# Reshaping a nanobody against a Myxococcales DUF4258 protein

The nanobody in this study covers a mixed surface on a DUF4258 domain-containing protein from Myxococcales. A strand offers hydrophobic side chains and exposed backbone, helices lie on either side, and neighboring strands carry a positively charged patch.

Target: MKEPFDRNEAKKLVLKILNEGLTVFSRHAEEELAKDDLTTVDATNVLRAGKITEPAELERDTWRYRVHTERMVVVVSFVSESKLRIVTAWRKKK

Starting nanobody: QVQLVEYGGGSVQAGGYLRLSCVASGSVSSISVMGWYRQAPGKERELVASIHRLGLILYADSVKGRFTISRDNAKNTVYLQMNSLKPEDTAVYYCAADLGDEDGTTYWGQGTQVTVSS

Predicted structure:
Amino acid sequence: MKEPFDRNEAKKLVLKILNEGLTVFSRHAEEELAKDDLTTVDATNVLRAGKITEPAELERDTWRYRVHTERMVVVVSFVSESKLRIVTAWRKKK
Amino acid sequence: QVQLVEYGGGSVQAGGYLRLSCVASGSVSSISVMGWYRQAPGKERELVASIHRLGLILYADSVKGRFTISRDNAKNTVYLQMNSLKPEDTAVYYCAADLGDEDGTTYWGQGTQVTVSS
Repeated sequence: MKEPFDRNEAKKLVLKILNEGLTVFSRHAEEELAKDDLTTVDATNVLRAGKITEPAELERDTWRYRVHTERMVVVVSFVSESKLRIVTAWRKKK
Repeated sequence: QVQLVEYGGGSVQAGGYLRLSCVASGSVSSISVMGWYRQAPGKERELVASIHRLGLILYADSVKGRFTISRDNAKNTVYLQMNSLKPEDTAVYYCAADLGDEDGTTYWGQGTQVTVSS
């Protein structure tokens, strides 16, 4: 499959990787989660329940996808069809 | 660079148990996730279990309830306790370490054979 994925393809792949693949966290994502008192479980819950509503963004030759809930954003990239990288995450402000 | 060495493979009868260990050396502070993969002849390598630096643990559905992954950070070692072994668990088991970098860098061990006879 060739990037960028549309929102439906990307969400399907996120769910597949969460069930069958590997999810890794960048050091930056770990730091951002800690700042907001969020856990790795919080981030993976967002990936499962959230929606991709925006086009993929190309940054430093890597496609990135924002997964939203009402309260959080998690940004991911696909290393492969079986490995997902959490790039960053944060709580939304009101 | 990270080096990984697996220990503990072998042969057992169905219903038996084995414990694998994987010792990491080199630039170990850069490792985000360690885990175990397995590859049976003619099949693709598959994730068995992983353990993140911050404690997130994942298991393949086929091993849930039977296998347990754990980590000793002081020894840079990851363990896989395999209980209630089945012939379909027969494979070469590989330790892997993922750095979580943008390039998706993964280091692999050389593998250890696990054979489960009926």

Both chains are numbered sequentially, without an antibody numbering scheme. Nothing here is measured: the structures are predicted, and each change in binding is a model's rating of the interface.

Initially, CDR1 meets target V24, F25 and R27, CDR2 reaches target E30 and T40, and CDR3 extends toward target R64, K83 and R85. Each step makes replacements in the baseline, the best design so far. Replaced residues always belong to the nanobody.

## Step 1: L58Y and G100W

L58 in CDR2 grazes target G21, while G100 in CDR3 forms a backbone hydrogen bond to target R85. With both made aromatic, predicted affinity is far lower. No reliable pose emerges. Tryptophan may be too bulky for the glycine's place, but the two effects cannot be separated.

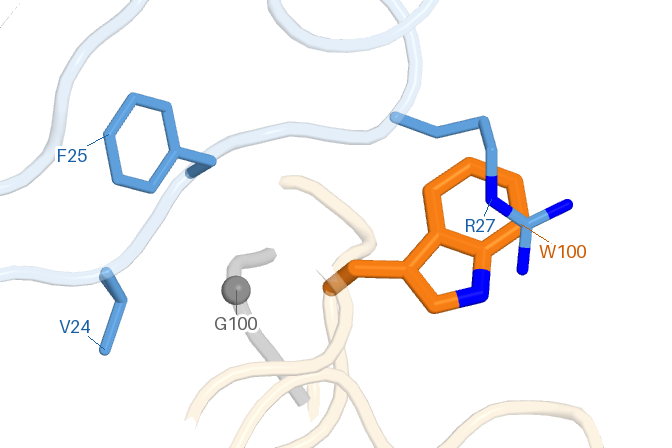
G100W, laid onto the baseline pose near target V24, F25 and R27, with the old side chain gray, the new one orange and target residues blue. These views use one predicted model apiece and draw its polar contacts as dashes; the text follows the consensus of the predictions, so the two can differ.

## Step 2: L54I

L54 in CDR2 rests against target E30 and T40. Its isomer isoleucine is strongly disfavored by the calculation, which cannot place the nanobody with confidence. Branching closer to the backbone may fit poorly in the loop as it stands.

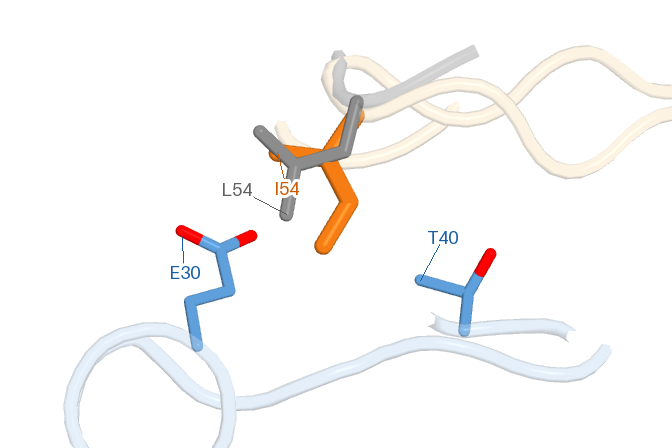
L54I beside target E30 and T40.

## Step 3: L58W

Tryptophan replaces L58, which only brushes target G21. The variant is a far better predicted binder and becomes the baseline. W58 lies against target N19 and E20 and hydrogen-bonds to the N19 backbone. Its broad ring and NH donor apparently reach a helix end that leucine leaves unused.

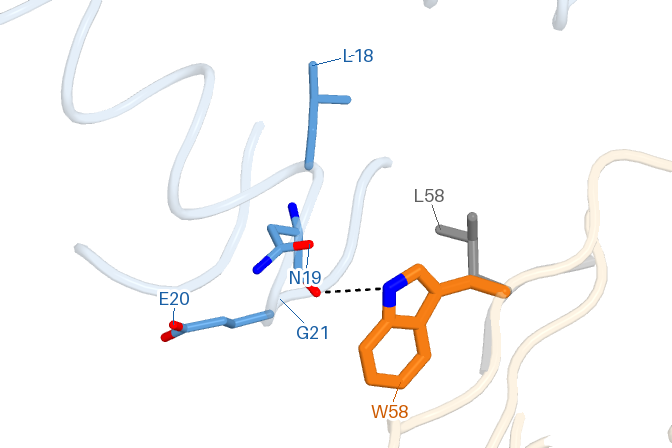
L58W with target L18, N19, E20 and G21.

## Step 4: S32R

S32 in CDR1 hydrogen-bonds to the backbone of target F25. With arginine here, computed binding goes down sharply. R32 gains a salt bridge to target E30 but presses against the like-charged target R27, and nanobody S29 loses its backbone bond to R27. The salt bridge seemingly cannot repay the repulsion and lost hydrogen bonds.

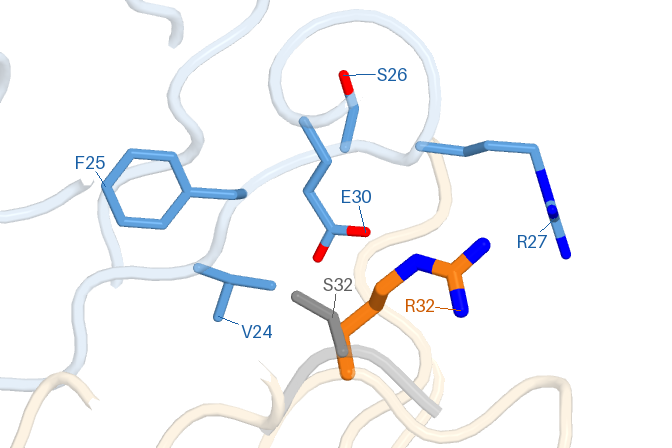
S32R among target V24, F25, S26, R27 and E30.

## Step 5: L54I and L56G

In CDR2, L54 contacts target E30 and T40, and L56 contacts target F25 and T40. The double replacement is superior by the score and is carried forward. I54 keeps leucine's partners, while the G56 backbone hydrogen-bonds to T40.

Glycine may give the loop freedom to accommodate the isoleucine that fares badly in step 2. However, W58 is also new since then, and L56G is never tested alone.

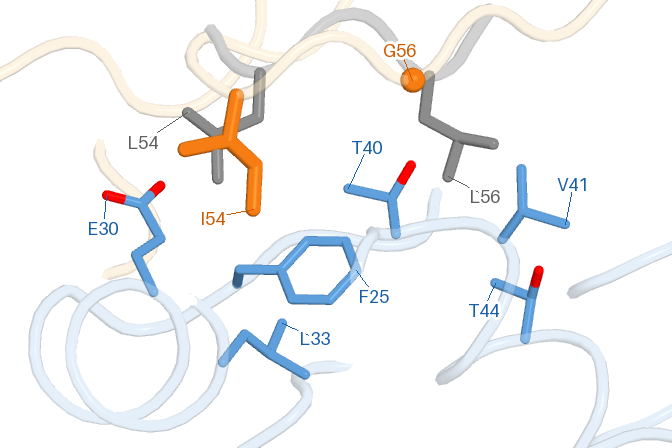
L54I and L56G with target F25, E30, L33, T40, V41 and T44.

## Step 6: D103K

D103 in CDR3 has no lasting contact with the target. Reversing its charge leaves predicted affinity about the same, so the baseline stands. K103 only skims target V79, suggesting that this side chain lies outside the working interface.

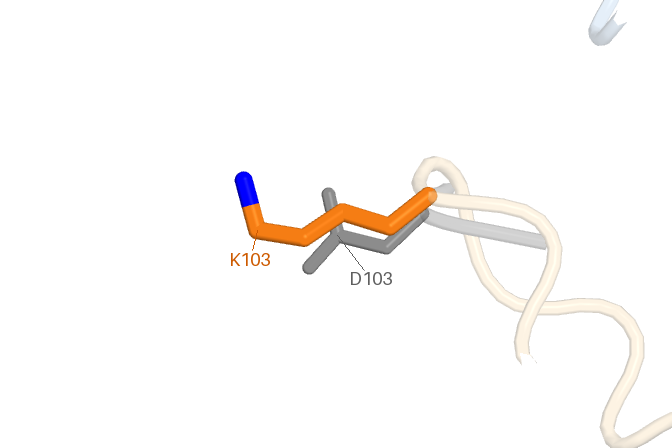
D103K, with no target residue near enough to draw.

## Step 7: R53N and G55S

R53 in CDR2 forms a salt bridge with target E30 and lies against target R27 despite their like charges. G55 lightly touches target T40. The pair of replacements is far inferior by the score, and no dependable pose results. Asparagine cannot make the salt bridge and serine restricts the backbone, so either could be responsible.

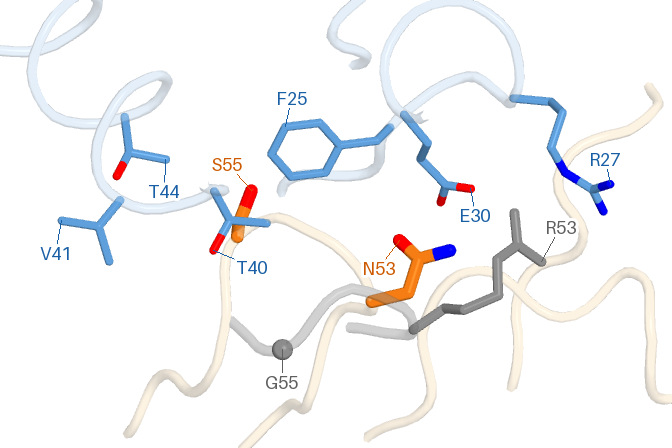
R53N and G55S, laid onto the baseline pose near target F25, R27, E30, T40, V41 and T44.

## Step 8: H52K

H52 in CDR2 sits against target F25 and hydrogen-bonds to the backbone of target T23. Lysine makes a much poorer predicted binder, whose placement is uncertain. A flexible, charged chain probably cannot stand in for a compact ring that both packs and bonds.

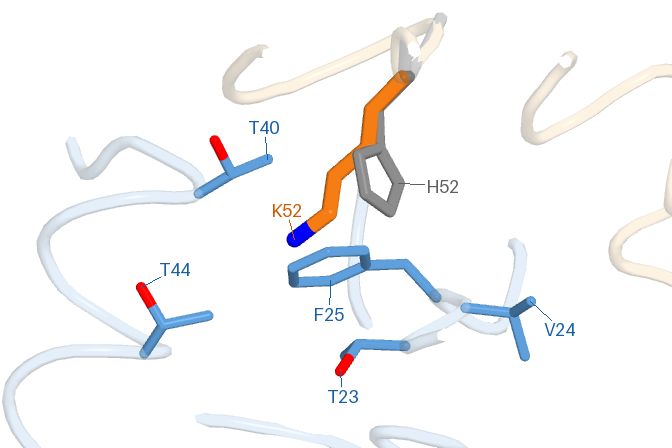
H52K, laid onto the baseline pose near target T23, V24, F25, T40 and T44.

## Step 9: D98N and E102S

Both replacements remove a negative charge from CDR3. D98 contacts target L22 and V24 and pairs with target K83, while E102 pairs with target R64 and hydrogen-bonds to target T62. Computed binding goes down.

N98 keeps L22 and a hydrogen bond to K83, and the S102 backbone bonds to target R85, but both salt bridges disappear. Other contacts shift too, including the loss of a bond from nanobody W58 to the target L18 backbone. Neutral groups likely suit this basic patch less well, though neither replacement is isolated.

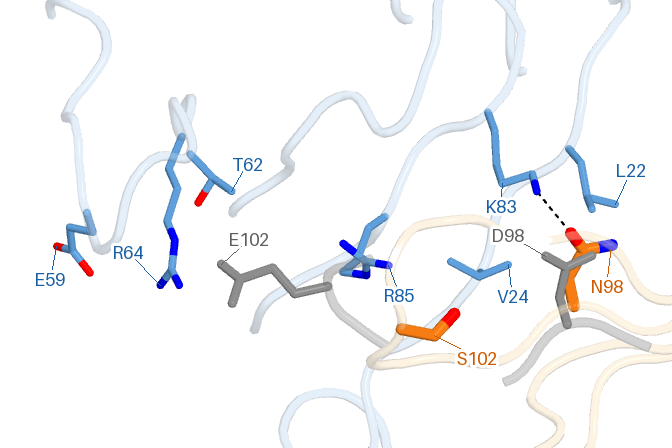
D98N and E102S with target L22, V24, E59, T62, R64, K83 and R85.

## Step 10: T106A

T106 in CDR3 hydrogen-bonds to target K83. The calculation favors alanine, which joins the baseline. A106 hardly reaches K83, so its own contacts do not explain the gain. Perhaps the smaller residue lets the lysine settle against nanobody D98.

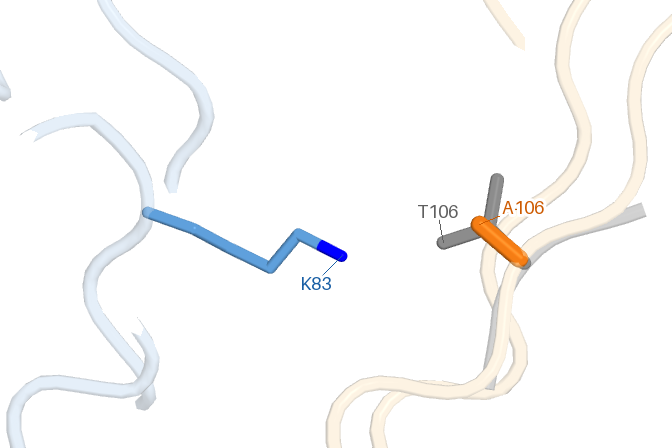
T106A beside target K83.

## Step 11: I54L and E102L

I54 lies against target E30 and T40, and E102 engages target T62 and R64. With leucine at both positions, predicted affinity is much lower. L54 retains only E30, while L102 rests on target R85 and gives up glutamate's hydrogen bond and salt bridge. Losing those polar contacts is a plausible cause, but position 54 may contribute.

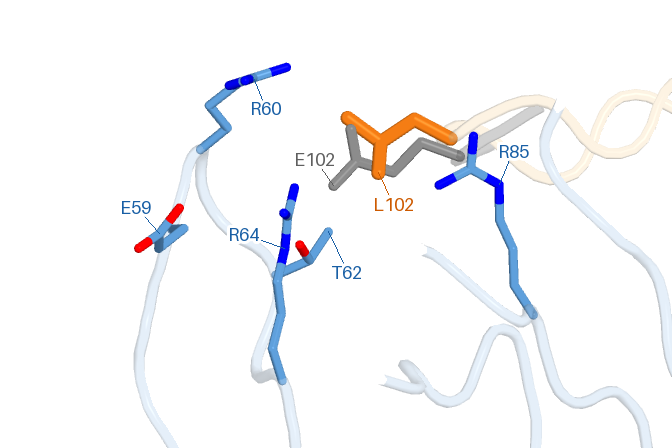
E102L with target E59, R60, T62, R64 and R85.

## Step 12: G56D

In the current baseline, G56 makes only glancing contact with target T40. Aspartate is far inferior by the score. D56 both touches and hydrogen-bonds to T40, so the contacts alone do not account for the drop. The loop may need glycine's flexibility alongside I54, or the charge may be poorly accommodated.

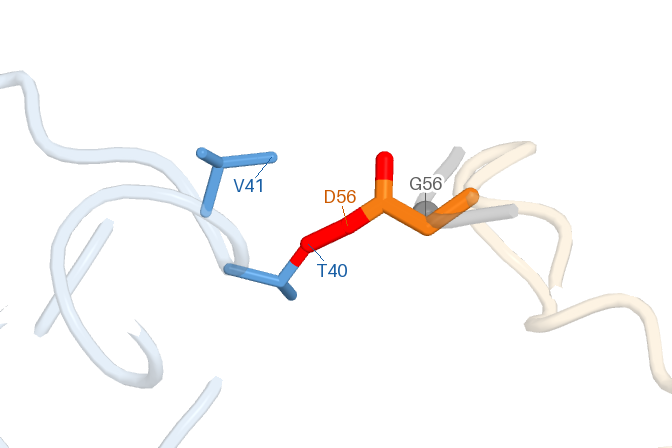
G56D beside target T40 and V41.

## Step 13: E102D

Aspartate keeps the charge of E102 but shortens the side chain that reaches target T62 and R64. Computed binding goes down steeply. D102 loses both partners and merely brushes target R85, while nanobody D101 loses its backbone bond to R85. Reach appears to matter as well as charge.

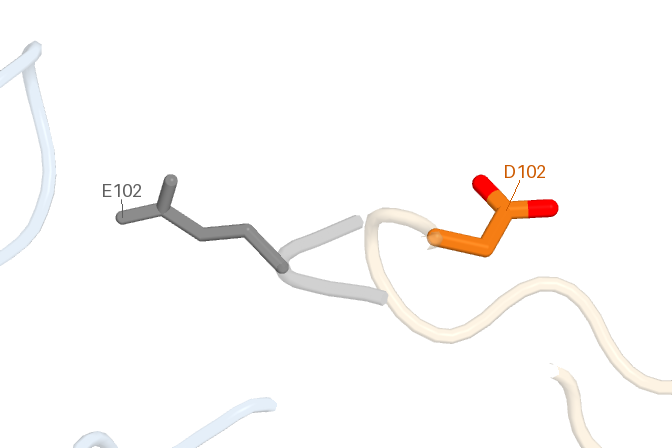
E102D, with the old binder laid onto the new pose and no target residue near enough to draw.

## Step 14: S30D

Nanobody S30 in CDR1 sits at the fringe of target R27. The calculation is essentially indifferent to aspartate, and serine stays. D30 finds no steady partner, a reminder that a nearby opposite charge does not guarantee a salt bridge.

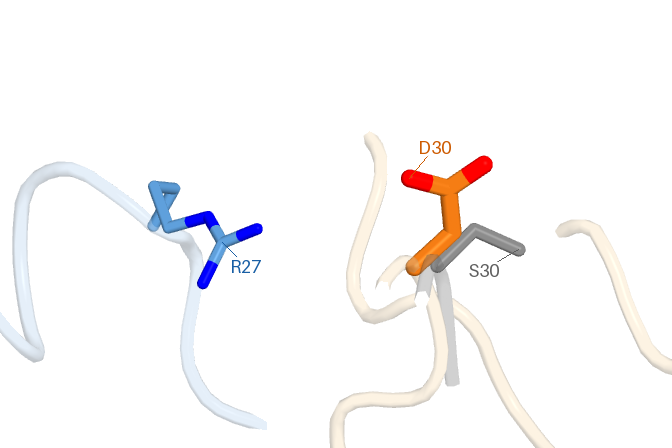
S30D near target R27.

## Step 15: D98S and G104Q

D98 lies against target L22, V24 and K83, forming a salt bridge with the lysine. G104, also in CDR3, bonds to K83 through its backbone. This variant is a far poorer predicted binder and has no convincing pose. Serine removes the charge and glutamine may distort the loop, but their shares are unknown.

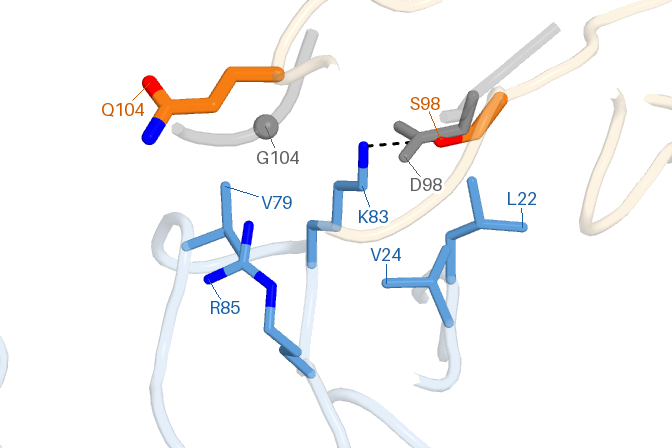
D98S and G104Q with target L22, V24, V79, K83 and R85.

## Step 16: S29D

The backbone of S29 in CDR1 hydrogen-bonds to target R27. Predicted affinity is practically unchanged with aspartate, so the baseline is retained. D29 makes the same bond, as expected of a contact that does not use the side chain.

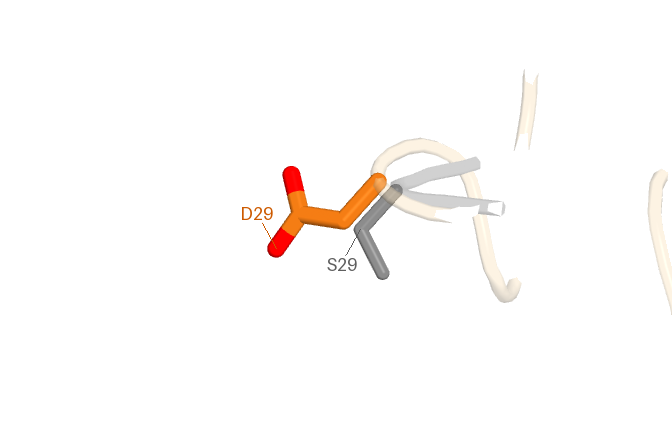
S29D, with no target residue near enough to draw.

## Step 17: G100A

Alanine adds a methyl group to G100, whose backbone bonds to target R85. The replacement is heavily disfavored by the calculation. A100 loses that bond and touches target R27, which gains a salt bridge to nanobody D101 but loses contacts with nanobody S29 and R53. Even a small side chain seems to rearrange this region, consistent with step 1.

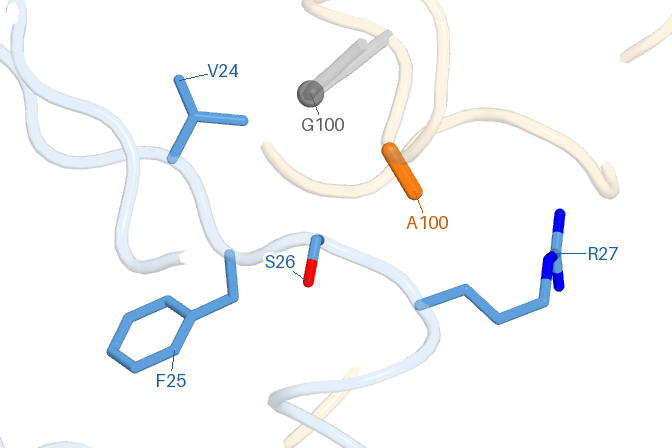
G100A with target V24, F25, S26 and R27.

## Step 18: S32F

Phenylalanine replaces the serine that bonds to the target F25 backbone. Predicted affinity is far lower, and the model finds no trustworthy pose. Together with S32R, this suggests a tight site suited to a small hydroxyl-bearing residue.

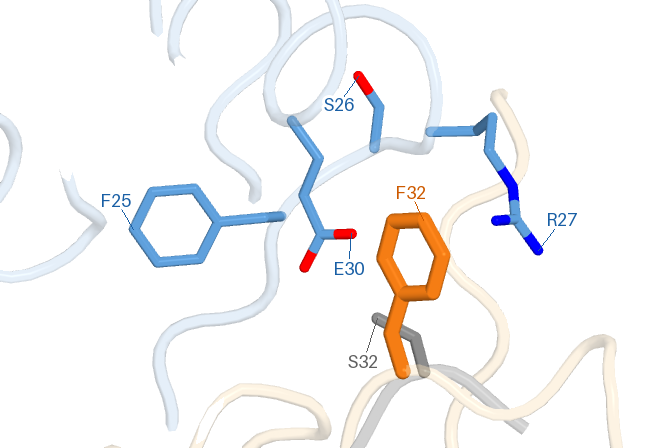
S32F among target F25, S26, R27 and E30.

## Step 19: I54V

Valine trims one carbon from I54, which lies against target E30 and T40. The result is much inferior by the score, with no well-defined pose. Valine keeps the branching but may be too short to fill the space.

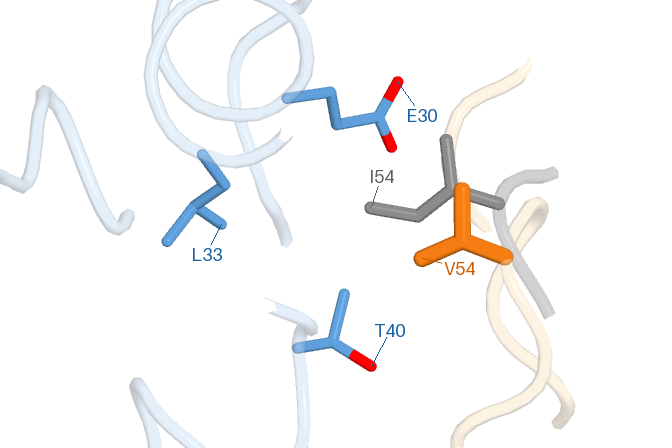
I54V with target E30, L33 and T40.

## The resulting design

The best design is the baseline from step 10, carrying L54I, L56G, L58W and T106A. It is a far better predicted binder than the start, with a confidently modelled interface.

Final nanobody: QVQLVEYGGGSVQAGGYLRLSCVASGSVSSISVMGWYRQAPGKERELVASIHRIGGIWYADSVKGRFTISRDNAKNTVYLQMNSLKPEDTAVYYCAADLGDEDGTAYWGQGTQVTVSS

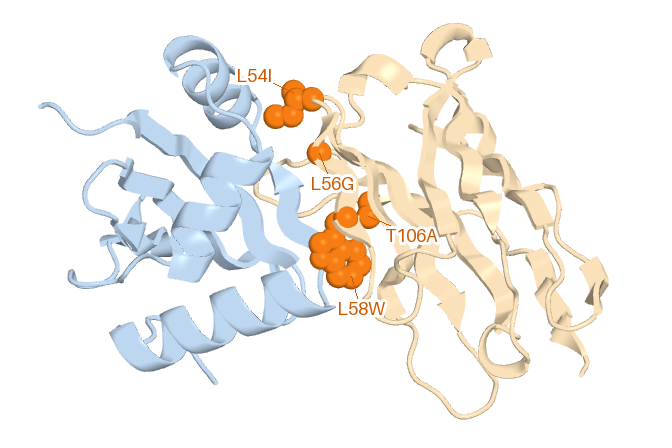
The final complex, with the target pale blue, the nanobody pale orange and side chains that differ from the start as orange spheres.

## What this target wants

Along the target's L22 to F25 strand, the predictions favor a small hydrogen-bonding S32 and a ring at H52, with nanobody V33 and L47 covering hydrophobic side chains. They strongly favor W58, which in the final model bonds to the target L18 backbone and rests on target E20.

Near target E30 and T40, the favored combination is I54 with G56, alongside the R53 salt bridge. Position 54 is sensitive to both shape and context.

At the basic patch, the predictions favor a full-length E102 for target R64 and a side-chain-free G100 for backbone bonding to target R85. Keeping D98 and G104 at target K83 is also supported, though only by paired replacements, and alanine is preferred to threonine at 106.

The calculations argue against bulk at nanobody positions 32 and 100, lysine at 52, aspartate at 56, and shortening 54 or 102. The charge changes tried at 29, 30 and 103 offer no predicted gain.